The nanobody covers a largely helical patch on the UPF0235 protein DCG48_13125 from Alphaproteobacteria. The end of one helix and the loop leaving it lie beside a second helix near the C-terminus, presenting two tryptophans and several aliphatic side chains, with polar residues around them.

Target sequence: MAGPFAPTAGGLSVRLRLTPGGRANRIEGVIPDADGGRVLKAQVTAAPEKGKANQALVKMLAKEWGIAKSGIEVVQGQTARNKTLLIRGDGAALAEAMTNWCKTKGWSFND

Starting nanobody: DVQLVESGGGLVQPGGSLRLSCAASESISSINMMAWYRQGPGEQRELVAVIMNGIPLNYADSVKGRFTISRDNAKNMVYLLMSNLRPEDTAVYYCNRISGEPWGQGTQVTVSS

Nothing here is measured: the structures are predictions, and every outcome is inferred from them. Numbering is sequential along each chain and follows no antibody scheme.

At the start, binder M33 and M52 lie against target W65, and binder M52 and L57 against target W101. Binder L47 and I98 cover target A93 and L94, respectively. Each step mutates the template, meaning the best design so far, and is judged against it.

## Step 1: N53S/I55L

Both positions are in CDR2, where N53 grazes target E64 and I55 grazes target T104. The double mutant ranks worse and is set aside. It cannot be placed reliably on the target, so no contacts explain the loss, and neither mutation can be singled out.

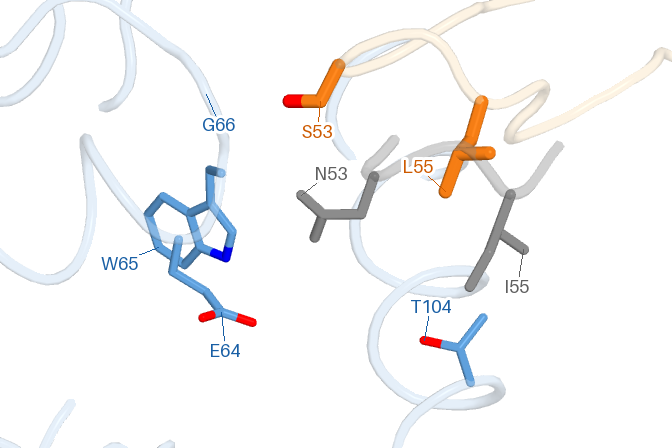
N53S/I55L near target E64, W65 and T104, with old side chains in gray, new ones in orange and target residues in blue. Each close-up shows one of several predicted models, with close polar atoms joined by dashes; some don't hold up in repeat predictions, and the text doesn't count them.

## Step 2: M33V

M33, in CDR1, rests against target W65. With valine, predicted binding is reduced, and methionine stays. The model settles on no dependable pose; possibly a short, branched side chain cannot cover the tryptophan as methionine does.

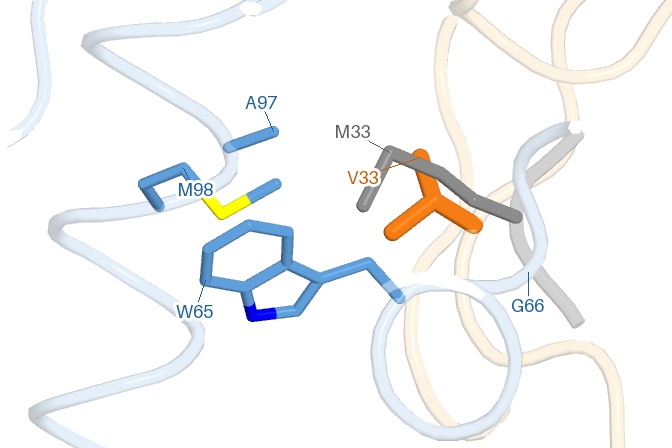
M33V with target W65, G66, A97 and M98.

## Step 3: N58F

In CDR2, N58 hydrogen-bonds to target E96 and N100. Phenylalanine comes out ahead in the prediction and enters the template. Its ring lies on target A93, E96 and A97, and binder K64 gains a salt bridge to target E96. The two alanines probably leave a shallow nonpolar shelf, and covering it seems worth more than the lost hydrogen bonds.

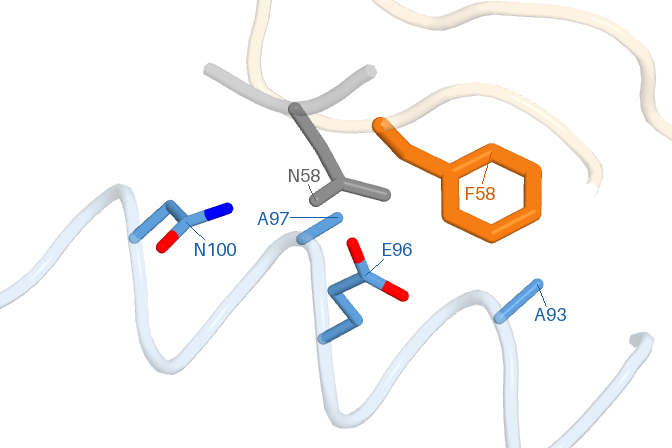
N58F with target A93, E96, A97 and N100.

## Step 4: N32D/L57G

N32 of CDR1 hydrogen-bonds to the backbone of target K63 and E64 and leans on E64. L57 of CDR2 contacts target A97, N100 and W101, with its backbone hydrogen-bonded to N100. The pair ranks far worse and is dropped, with no trustworthy pose. Removing leucine's nonpolar surface could be costly, as could placing a carboxylate near backbone carbonyls, but the effects are not separated.

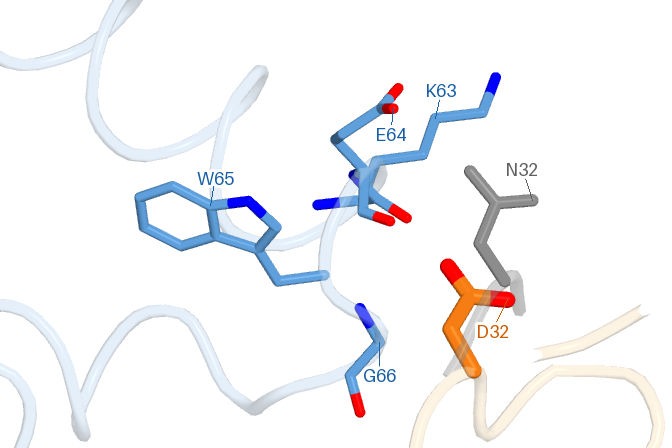
N32D with target K63, E64, W65 and G66.

## Step 5: M33H

In the current template, M33 touches target W65 and M98 and shares a main-chain hydrogen bond with W65. Histidine falls behind in the prediction and is not kept. It only skims target W65, G66 and I67, and the binder shifts, gaining contact between its M52 and target W65 while its N32 loses hold of target K63 and E64. A rigid, polar ring seems a poor substitute for a flexible, nonpolar chain.

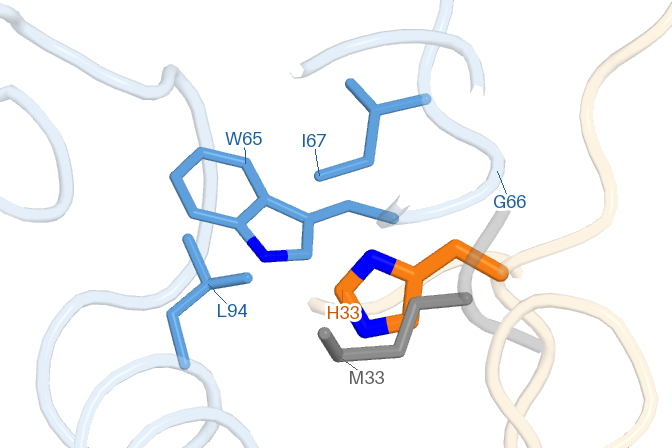
M33H near target W65, G66 and I67, with the old binder laid onto the new pose.

## Step 6: I98F

I98 of CDR3 sits against target I67 and L94. The modelled interface deteriorates with phenylalanine, so isoleucine remains. The ring meets the same two residues, but binder R97 loses contact with target I67. The extra bulk may disturb its neighbours without finding new surface.

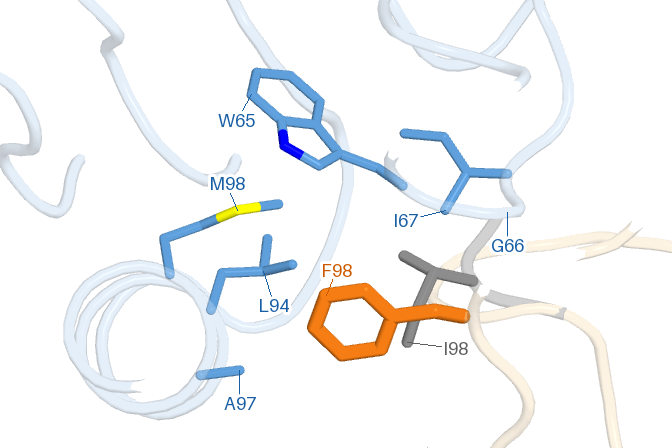
I98F with target I67, L94 and surrounding residues.

## Step 7: N32G/S99G

N32 still engages target K63 and E64, while S99 of CDR3 hydrogen-bonds to the backbone of target R88. Predicted affinity increases greatly, and both glycines join F58 in the template.

G32 only brushes target E64, W65 and G66, G99 does the same at target A68 and S70, and binder R97 leaves target I67. These contacts do not explain the gain. Glycine may relieve crowding or allow more favorable loop conformations, though the credit belongs to the pair.

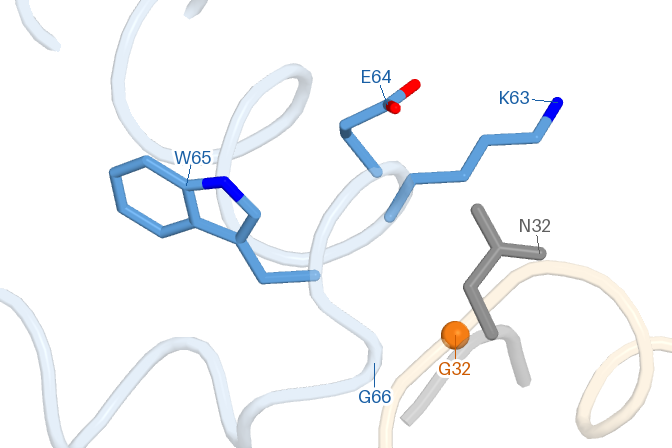
N32G with target K63, E64, W65 and G66.

## Step 8: M33L

Binder M33 continues to bridge target W65 and M98. Leucine, similar in size and hydrophobicity, ranks far worse, and the template stands. It keeps the main-chain hydrogen bond and packing at target W65, but touches target I67 in place of M98. Hydrophobicity alone appears insufficient here; methionine's reach and unbranched shape probably matter.

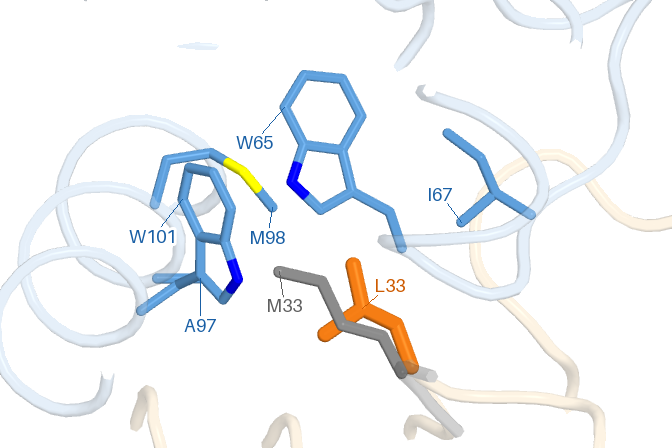
M33L with target W65, I67, M98 and W101.

## Step 9: M33I/I98V

This step replaces M33, on target W65 and M98, together with I98, which touches target I67 and L94 and now shares a main-chain hydrogen bond with target A68. Predicted binding is sharply reduced, and neither mutation is retained.

In the shifted pose, I33 hardly reaches the target and V98 keeps only target L94. Binder I55 and F58 also come off target T104 and A93, respectively. Shortening two central side chains plausibly unseats the binder, though their shares are unknown.

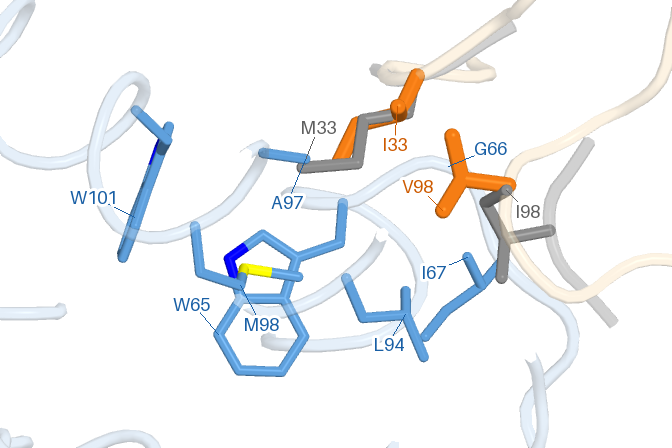
M33I/I98V with target W65, I67, L94 and M98.

## Step 10: G32V

Binder G32 makes only glancing contact with target E64, W65 and G66. Valine comes out far behind in the prediction, so glycine stays. V32 does pack against target E64, but its branched side chain may restrict CDR1 where it passes the end of the target helix.

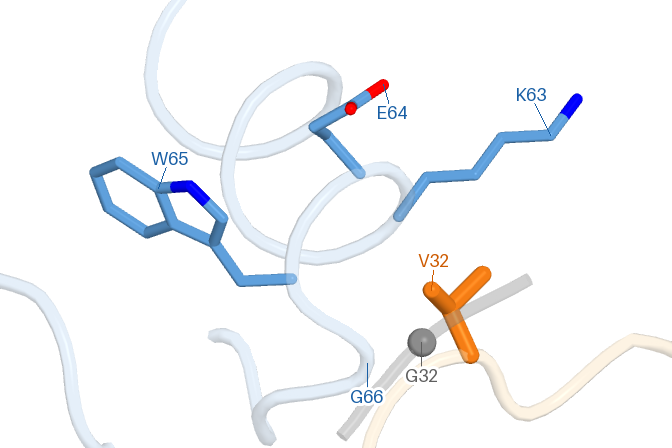
G32V with target K63, E64, W65 and G66.

## Step 11: G99E

Binder G99 lies just within reach of target A68 and S70. With glutamate, predicted affinity decreases, and the mutation is discarded. E99 rests on target R88, a seemingly complementary partner, but binder I98 loses target L94. A side chain here may pull CDR3 away from more useful nonpolar packing.

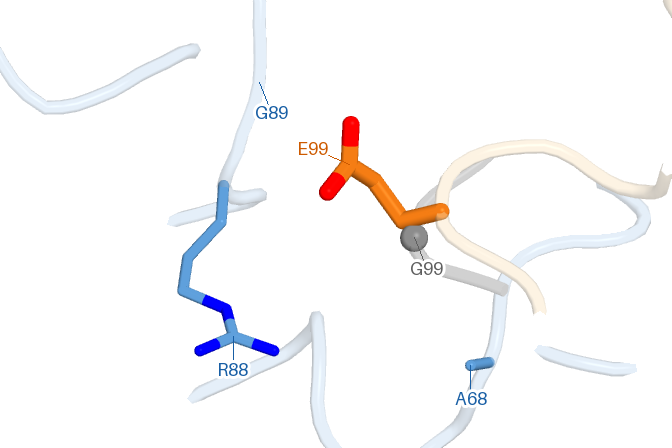
G99E with target A68, R88 and G89.

## Step 12: F58M

At this point binder F58 covers target A93 and E96. Predicted binding is essentially unchanged with methionine, and the template keeps phenylalanine. M58 lies across target A93, E96 and A97, suggesting that this shelf suits a sizeable nonpolar group, aromatic or otherwise.

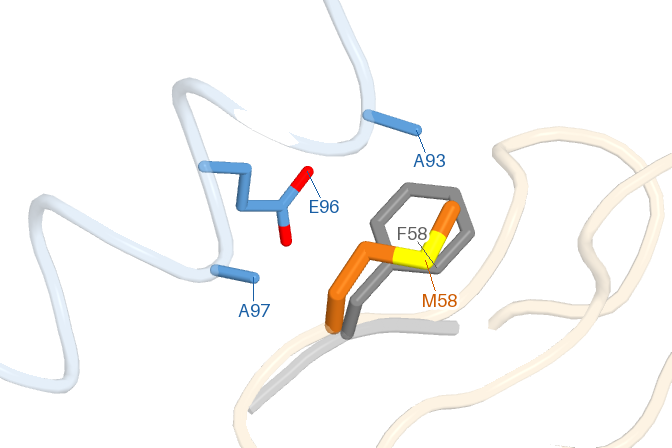
F58M with target A93, E96 and A97.

## Step 13: I98L

This mutation moves the branch point of binder I98, which contacts target I67 and L94 and hydrogen-bonds to the backbone of target A68. The design ranks worse and is left behind. Leucine preserves both packing contacts, and binder M33 picks up target W101, but the hydrogen bond is gone. Isoleucine's shape may position the CDR3 backbone better.

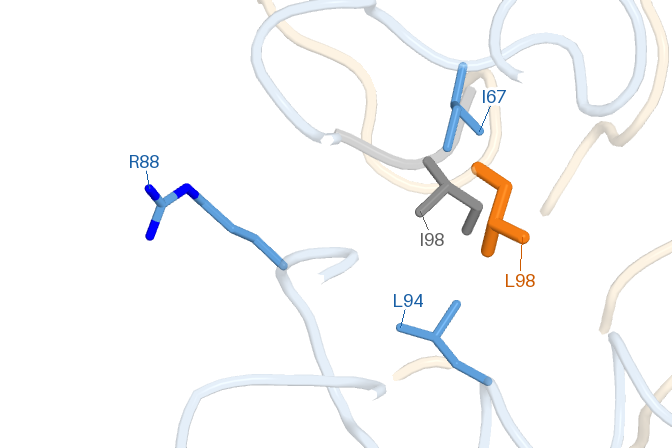
I98L with target I67, R88 and L94.

## Step 14: L57I

Binder L57 nestles among target A97, N100 and W101. The modelled interface deteriorates markedly with isoleucine, so leucine is kept. I57 retains target A97 and N100, including the hydrogen bond, but misses W101. Binder M52 gains target W65, while binder I55 and I98 lose target T104 and L94. Branching closer to the backbone probably keeps the side chain from the tryptophan.

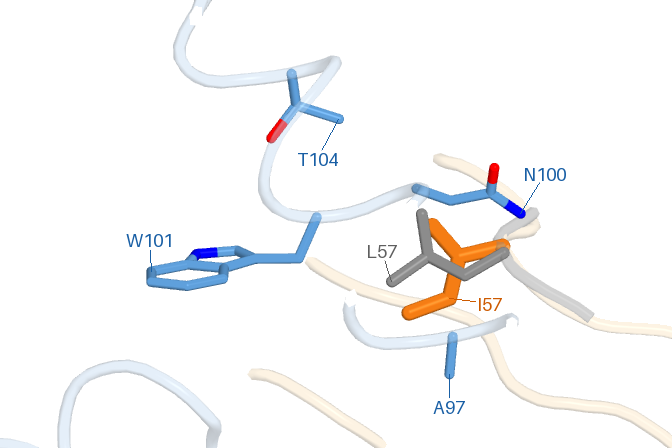
L57I with target A97, N100, W101 and T104.

## Step 15: G100L

G100, in the binder's CDR3, has only a faint contact with target A68. Leucine ranks far better and becomes part of the template.

L100 lies against target R88 and G89, and the pose shifts. Binder G32 and M33 now both form main-chain hydrogen bonds with target G66. M33 gains target I67 while giving up its hydrogen bond to W65 and its contact with M98, and binder I55 leaves target T104. Leucine probably supplies a new anchor, perhaps on the arginine's aliphatic stem, that favors this reseating.

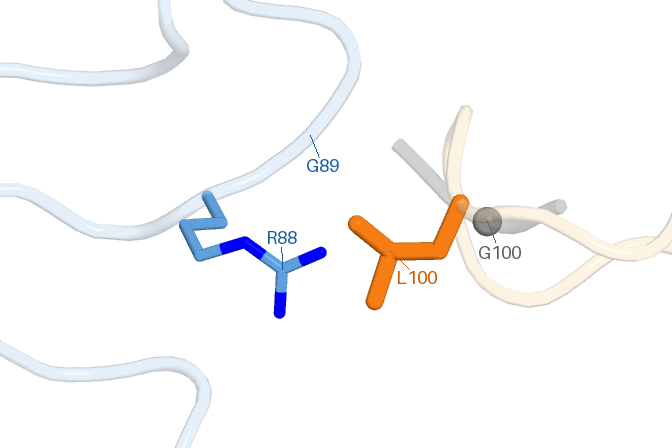
G100L near target R88 and G89, with the old binder laid onto the new pose.

## Step 16: G99D

In the new pose, binder G99 lightly touches target G89 and D90. Predicted affinity decreases steeply with aspartate, and glycine remains. D99 scarcely meets target R88 and G89, and binder M33 and I55 recover their earlier contacts as the pose moves. Both hydrogen bonds to target G66 disappear, as does one from binder Y37 to target D90. Repulsion from D90 or the loss of glycine's flexibility could be responsible.

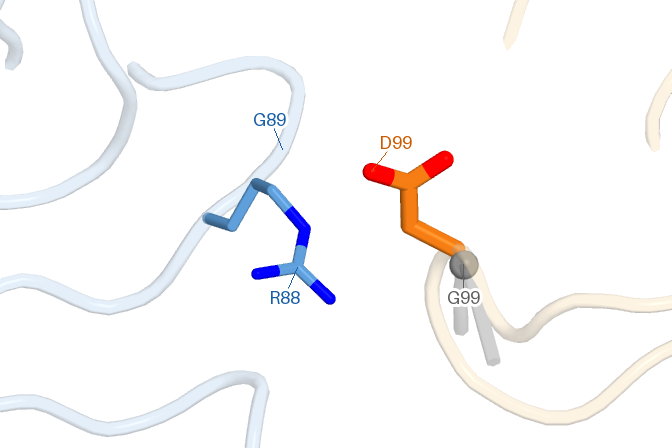
G99D near target R88 and G89, with the old binder laid onto the new pose.

## Step 17: V50I

V50 of CDR2 just reaches target A97. Isoleucine comes out about level in the prediction and is not adopted. It packs against target A93 and A97, but one extra carbon apparently adds too little to matter.

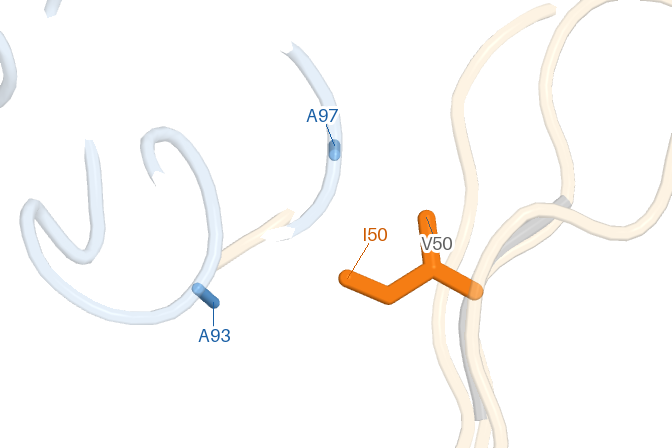
V50I with target A93 and A97.

## Step 18: S29F

S29 of CDR1 is in marginal contact with target G66 and I67. Phenylalanine ranks about the same, leaving the template as it is. The ring engages those residues no more than serine does, which suggests that it lies at the interface's edge.

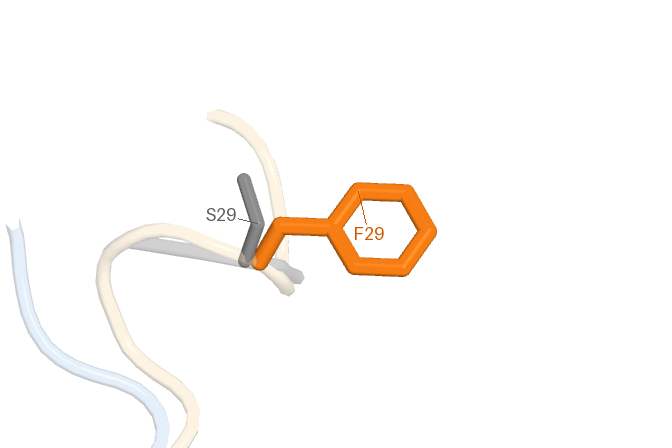
S29F, with no target residue close enough to be drawn.

## What this target wants from a binder

The best design carries N32G/N58F/S99G/G100L. It ranks far better than the starting nanobody, and its interface is predicted with confidence.

Final sequence: DVQLVESGGGLVQPGGSLRLSCAASESISSIGMMAWYRQGPGEQRELVAVIMNGIPLFYADSVKGRFTISRDNAKNMVYLLMSNLRPEDTAVYYCNRIGLEPWGQGTQVTVSS

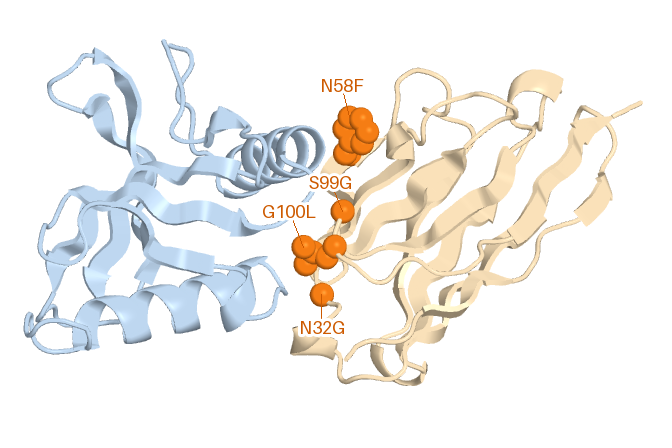
The final complex, with the target in pale blue, the binder in pale orange and side chains that differ from the start as orange spheres.

The predictions favor a nonpolar core with closely specified shapes. Binder position 33 prefers long, unbranched methionine against target W65 and I67, position 57 a leucine that reaches target W101, and position 98 an isoleucine on target A93 and L94. Binder M52 spans both tryptophans and L47 covers target A93, though neither is varied here.

Around that core, the predictions reward nonpolar cover: phenylalanine or methionine at binder position 58, beside target E96, and leucine at position 100, over target R88 and G89. They favor glycine at binder positions 32 and 99, next to the main-chain hydrogen bonds that join CDR1 to target G66 and binder I98 to target D90. Further hydrogen bonds link binder Y37 to target D90 and binder N53 to the backbone of target K63 and E64.

The changes to avoid, as modelled, are branched or ring side chains at binder position 33, valine at 32, acidic residues at 99, and even leucine–isoleucine swaps at 57 and 98. The added bulk tried at 29 and 50 is tolerated but brings no predicted gain.